# Fitting a nanobody to a PEGA domain-containing protein

The nanobody covers a surface of strands and loops on a PEGA domain-containing protein from Candidatus Scalindua sp., where tryptophan, isoleucine and proline form a nonpolar patch near positively charged side chains.

Target sequence: MNKKNYFYVILLIGSIFLNGCRTMQLYTGDRLPREEVAIIKTNMESWFRNTWISEIDGKPVGIMNTKVEVLPGAHTLRIKVKDSEFAQPVYVGVDTISFEAEAGHIYRVDGKVKRVEAVTWVIDEETNAPVTRGRKMQLEDSK

Starting nanobody: EVQLVESGGGLVQAGGSLRLSCVASGISLSDDLLAWYRQPPGNERDWVATIKGGKTGYADSVKGRFTVSRDNAKNTLYLQMNSLEPEDTATYYCWDIGDSIWGQGTLVTVSS

All structures and binding outcomes here are computed, not measured in the lab. Numbering is sequential along each chain rather than by an antibody scheme.

Initially, binder L33 and I97 rest on target W121, while binder W47, T50 and I97 meet target P130. Binder W95 lies against target R133. Binder D32 and D99 form salt bridges with target K112, and D99 also reaches target K114. Each design is compared with its parent, the best design so far.

## CDR3 and its neighbouring loops

Does I97V/S100D make a better or a worse binder?

Result: A worse binder is predicted. In the parent, I97 covers target W121, P130 and G134, while S100 grazes target V119 and K136. The variant cannot be placed reliably, so its contacts are unknown. Aspartate might seem suited to a nearby lysine, but any benefit is outweighed in this pair.

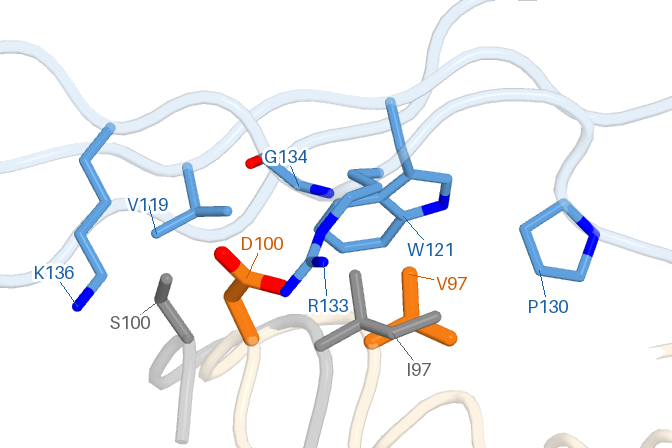
I97V/S100D near target W121, P130 and K136, with old side chains gray, new ones orange and target residues blue. Each close-up shows one of several predicted models, with close polar atoms joined by dashes; some don't hold up in repeat predictions, and the text doesn't count them.

Does D32W/T56N reduce affinity for the target?

Result: Yes, predicted affinity decreases, and no dependable pose emerges. Tryptophan cannot keep the salt bridge from D32 in CDR1 to target K112, a plausible cost. T56 in CDR2 only brushes target N128, though its replacement may contribute.

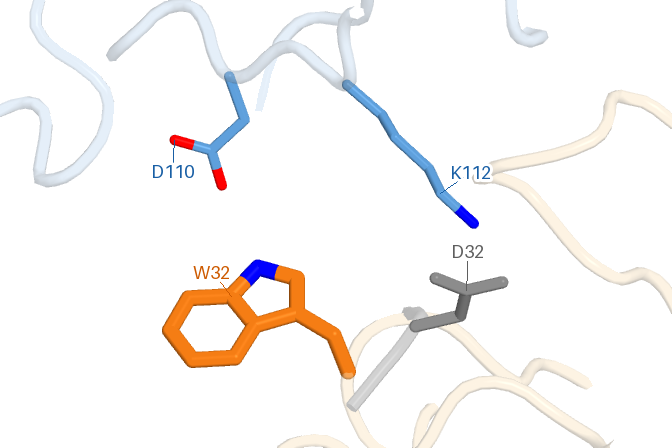
D32W beside target D110 and K112.

Does the K52R/S100T design hold the target more tightly?

Result: Seemingly not; its modelled grip stays similar, and the parent is kept. In CDR2, R52 turns a faint contact with target D110 into a salt bridge but approaches the like-charged target R108. T100 sits more closely than serine against target V119 and K136 and hydrogen-bonds to the latter. Repulsion may offset these gains.

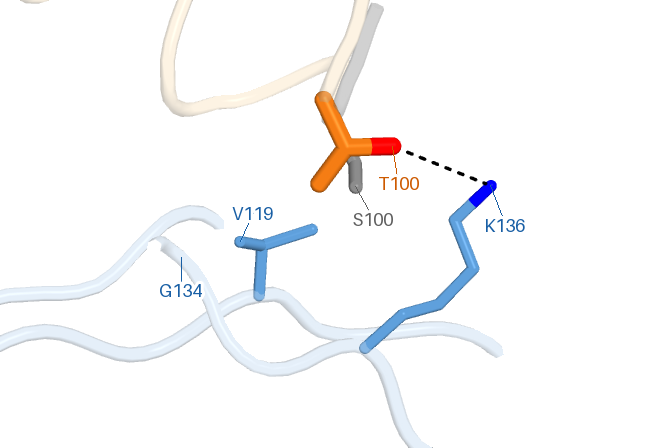
S100T beside target V119, G134 and K136.

Is the binder better or worse with T50N/G98D?

Result: Worse, by prediction, with no reliable pose. The parent's T50 rests on target P130, and G98 skims target K112, V119 and W121. Asparagine may suit the proline ring less well, or aspartate may be costly to bury beside tryptophan despite the nearby lysine.

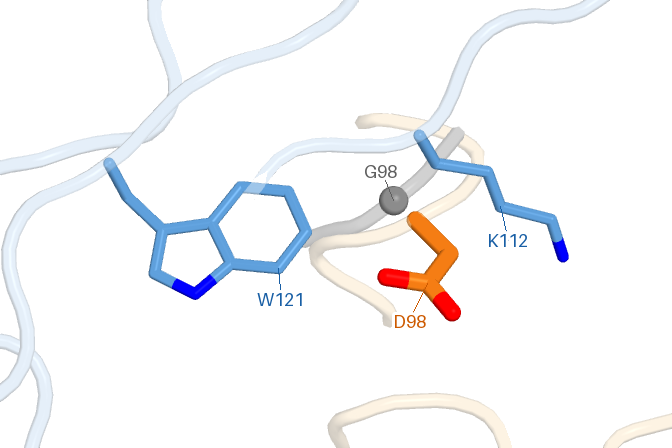
G98D beside target K112 and W121.

Does G57H/G98V lower affinity?

Result: Yes, computed affinity falls. Both glycines make only light contact, G57 with target T127 and N128, and G98 around target K112 and W121. Larger side chains could crowd these sites or strain the backbone, but the variant's placement is too uncertain to tell.

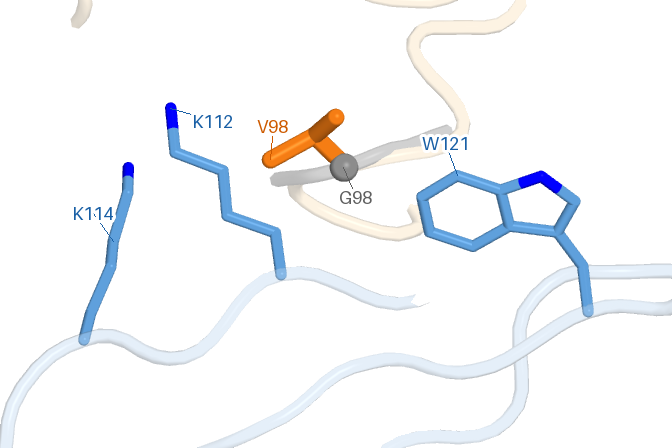
G98V beside target K112, K114 and W121.

Does L33N/T56V tighten the binder's hold?

Result: Seemingly not; its predicted grip loosens and its pose is unresolved. L33 in CDR1 lies on target W121 and I123. Asparagine is similar in size but polar, so it probably matches that patch poorly. The effect of replacing T56, near target N128, cannot be separated.

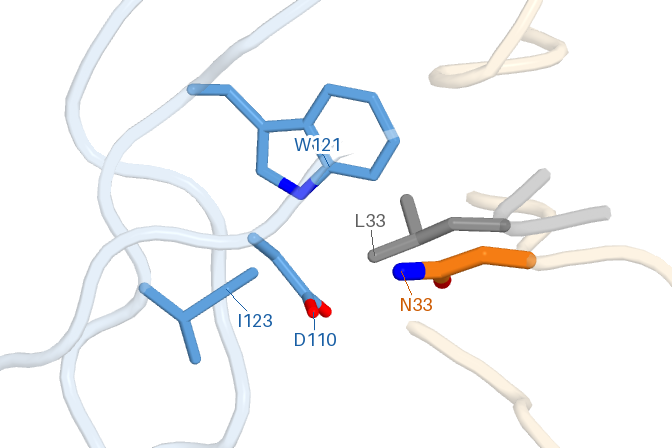
L33N beside target D110, W121 and I123.

Does I97V/G98S give a better or a worse binder?

Result: A better binder is predicted, and it becomes the parent. V97 keeps target W121 and P130 but gives up G134, while S98 settles against target K112 and W121, which glycine hardly reached. Binder S100 gains a hydrogen bond to the backbone of target G134, and binder T50 and W95 gain packing on target N128 and P130, respectively.

I97V also appeared in a losing pair, so its partner seems to matter. Serine may be small enough to fit at 98 where aspartate and valine may not.

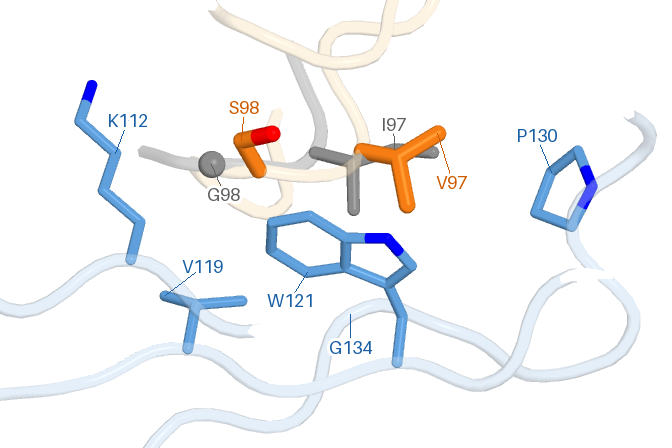
I97V/G98S among target K112, W121, P130 and G134.

## CDR2 and the edges of the interface

Does K52G/G57N reduce the new parent's affinity?

Result: Yes, affinity is expected to decrease. These CDR2 positions lie lightly against the target, K52 at D110 and G57 at T127 and N128. Removing lysine may cost some attraction to the aspartate, but such faint contacts, with no trustworthy variant pose, explain little.

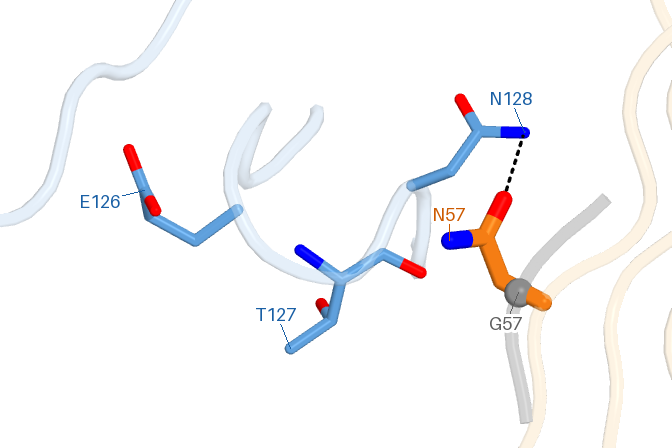
G57N beside target E126, T127 and N128.

Does the K52F/S100I design grip more tightly?

Result: Seemingly not; its computed grip weakens, leaving its placement uncertain. The parent's S100 touches target K136 and hydrogen-bonds to the backbone of target G134. Isoleucine brings bulk and no hydroxyl, while F52 removes the positive charge near target D110. Either could hurt.

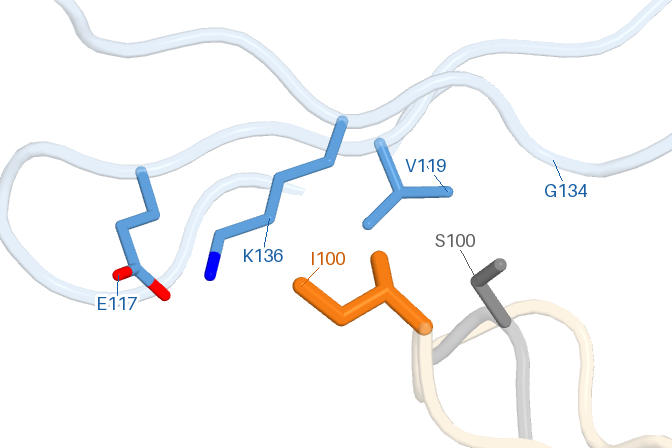
S100I beside target V119, G134 and K136.

Does S28R/S100G improve or worsen the binder?

Result: It is predicted to worsen it, and no clear pose results. Glycine may loosen the contacts that S100 makes with target G134 and K136. S28 in CDR1 has no consistent partner, though arginine adds positive charge to a binder facing a basic surface.

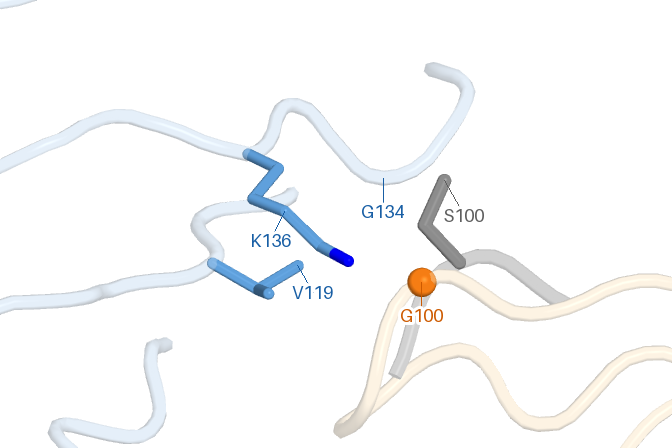
S100G beside target V119, G134 and K136.

Does T56S/V97R cost affinity?

Result: Yes, predicted affinity drops sharply, with no credible pose. V97 sits on the rings of target W121 and P130, where a long, charged arginine probably fits badly. T56S, near target N128, looks milder but is not tested alone.

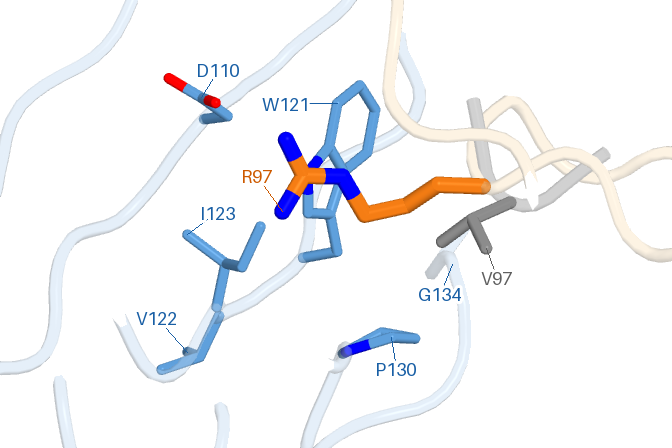
V97R laid onto the parent's pose, near target W121, I123 and P130.

Does the L29I/K55I design hold on more tightly?

Result: Seemingly yes; its predicted grip is far tighter, and both replacements carry forward. The contacts do not explain why. Binder position 29 in CDR1 has no steady partner before or after, and position 55 in CDR2 still only grazes target N128. Binder S100 even loses its packing against target K136. Altered loop shape or reduced positive charge might be responsible.

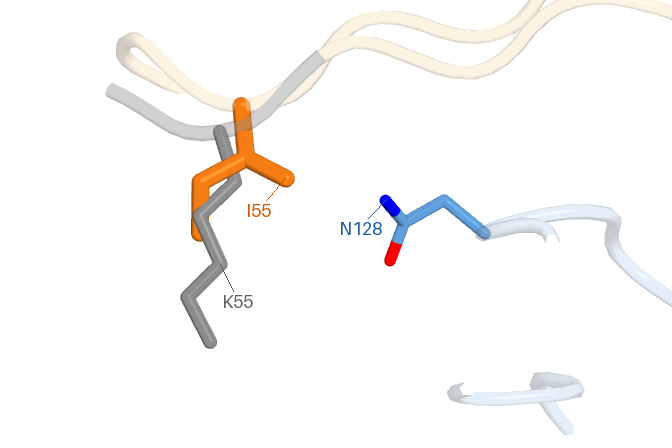
K55I beside target N128.

## CDR3 along the target's basic residues

Does D99Q/S100I make a better or a worse binder?

Result: A far worse binder is predicted, without a reliable pose. Neutral glutamine cannot keep the salt bridges from binder D99 to target K112 and K114. S100I, now in a second losing pair, may also disturb the hydrogen bond to target G134, so charge cannot take all the blame.

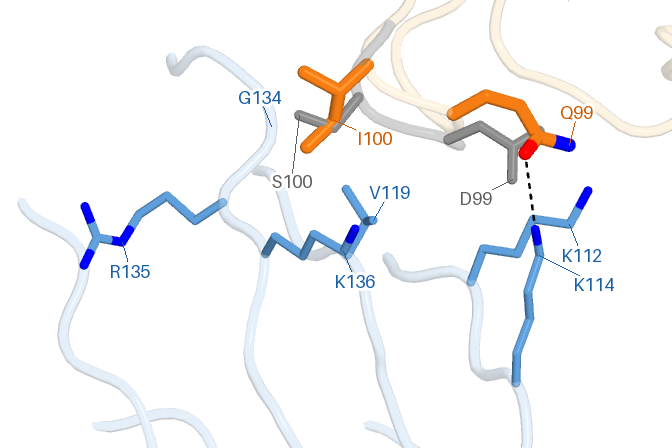
D99Q/S100I among target K112, K114, V119 and G134.

Does V97I/S98G, which restores the starting residues, reduce affinity?

Result: Yes, modelled affinity decreases. I97 regains target G134, but G98 keeps only a glancing touch on target K112 and W121. Binder T50 loses target N128, binder W95 loses target P130, and binder S100 loses its hydrogen bond to target G134. This mirrors the earlier gain and suggests that V97 with S98 helps seat the wider interface. Both stay.

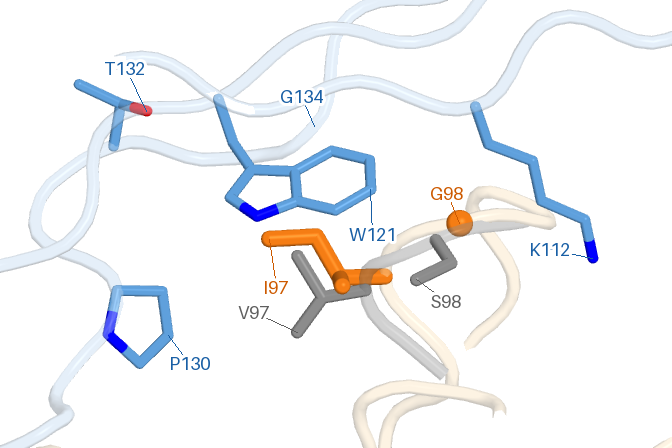
V97I/S98G among target K112, W121, P130 and G134.

Does G54S/W95Y strengthen the hold on the target?

Result: Seemingly yes; the computed grip is much stronger, and this becomes the parent. In CDR3, Y95 keeps tryptophan's contact with target R133, leaves target P130 and hydrogen-bonds to the backbone of target G134. Binder W47 and T50 pick up packing against target P130, and binder S100 shifts its packing from target V119 to G134.

Tyrosine offers both a ring for the arginine and a hydroxyl for hydrogen bonding, which may explain the gain. Position 54 in CDR2 has no steady contact either way, but S54 could help indirectly.

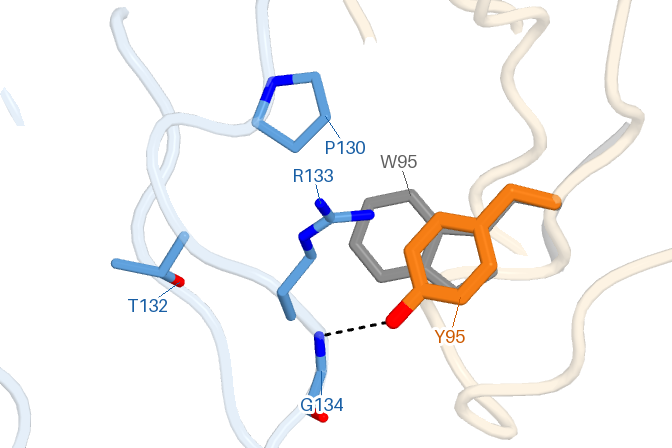
W95Y beside target P130, R133 and G134.

## The nonpolar patch

Is the binder better or worse with L33F/T50R?

Result: Far worse, by prediction, and its pose is uncertain. The parent's L33 fits against target W121 and I123, while T50 meets target P130 and hydrogen-bonds to the backbone of target N128. Phenylalanine may be too bulky despite being nonpolar, and arginine is unlikely to reproduce threonine's short-range contacts.

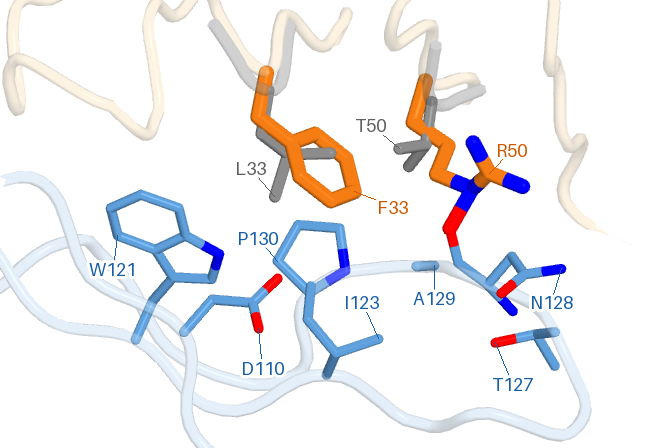
L33F/T50R among target W121, I123, N128 and P130.

Does G57Y/V97R lower affinity?

Result: Yes, expected affinity falls steeply, with no settled pose. Both designs carrying V97R suffer large losses, strengthening the inference that target W121 and P130 need a compact nonpolar partner. Tyrosine in place of G57 may also crowd target T127 and N128.

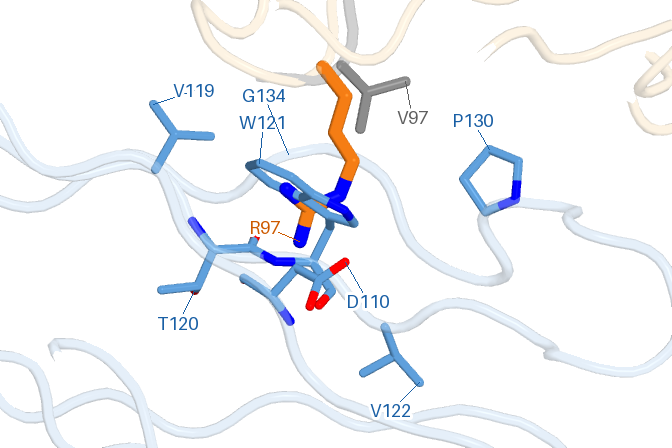
V97R laid onto the parent's pose, near target W121, P130 and G134.

Does the S98W/S100T design hold the target more tightly?

Result: Seemingly not; its predicted grip loosens greatly, and it cannot be placed with confidence. Tryptophan probably overfills the space S98 occupies against target K112 and W121. S100T was tolerated alongside K52R, making it the weaker suspect, although here it could disturb contacts with target G134 and K136.

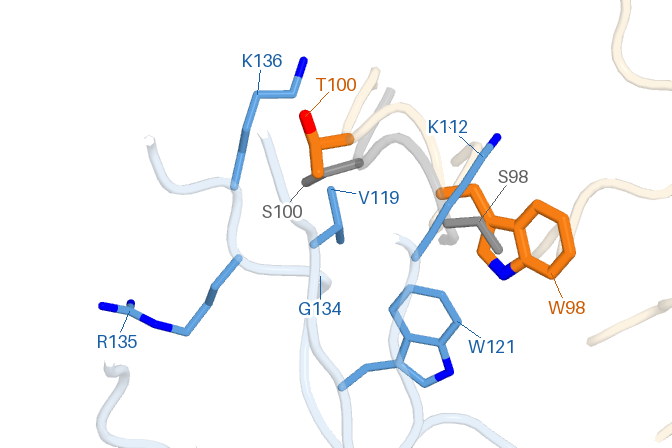
S98W/S100T among target K112, W121, G134 and K136.

## The whole interface

The best design carries L29I/G54S/K55I/W95Y/I97V/G98S. It is predicted to bind far better than the start, and its interface is modelled with confidence.

Final nanobody: EVQLVESGGGLVQAGGSLRLSCVASGISISDDLLAWYRQPPGNERDWVATIKGSITGYADSVKGRFTVSRDNAKNTLYLQMNSLEPEDTATYYCYDVSDSIWGQGTLVTVSS

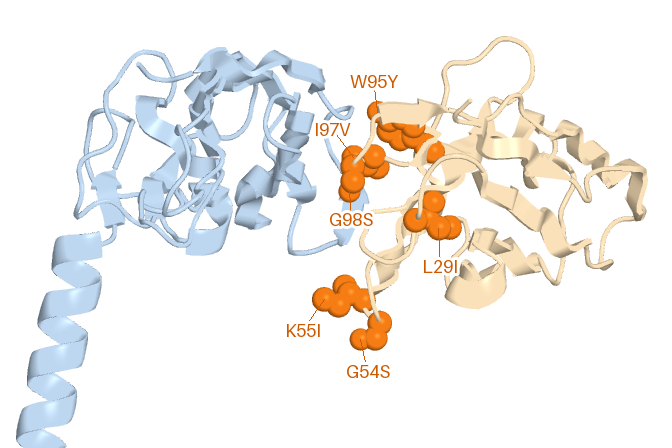
The final complex, with the target pale blue, the binder pale orange and side chains that differ from the start as orange spheres.

The predictions favor nonpolar cover for the target's patch: binder L33 on W121 and I123, binder V97 on W121 and P130, and the binder's framework W47 on A129 and P130. Alongside it, they favor acidic D32 and D99 facing target K112, with a small serine at 98. Aromatic Y95 and framework W102 lie against target R133, although binder R45 leaves a like charge nearby. Binder T50 and T56 hydrogen-bond to target N128, and binder Y95 and S100 to the backbone of target G134. Binder I29, S54 and I55 accompany large predicted gains that their own contacts do not explain.

Because replacements came in pairs, advice on single positions is inferred. The predictions favor avoiding arginine at binder 50 or 97, side chains larger than serine at 98, polar or bulkier residues at 33, and loss of the acids at 32 and 99. At binder 100, they favor keeping a small side chain with a hydroxyl.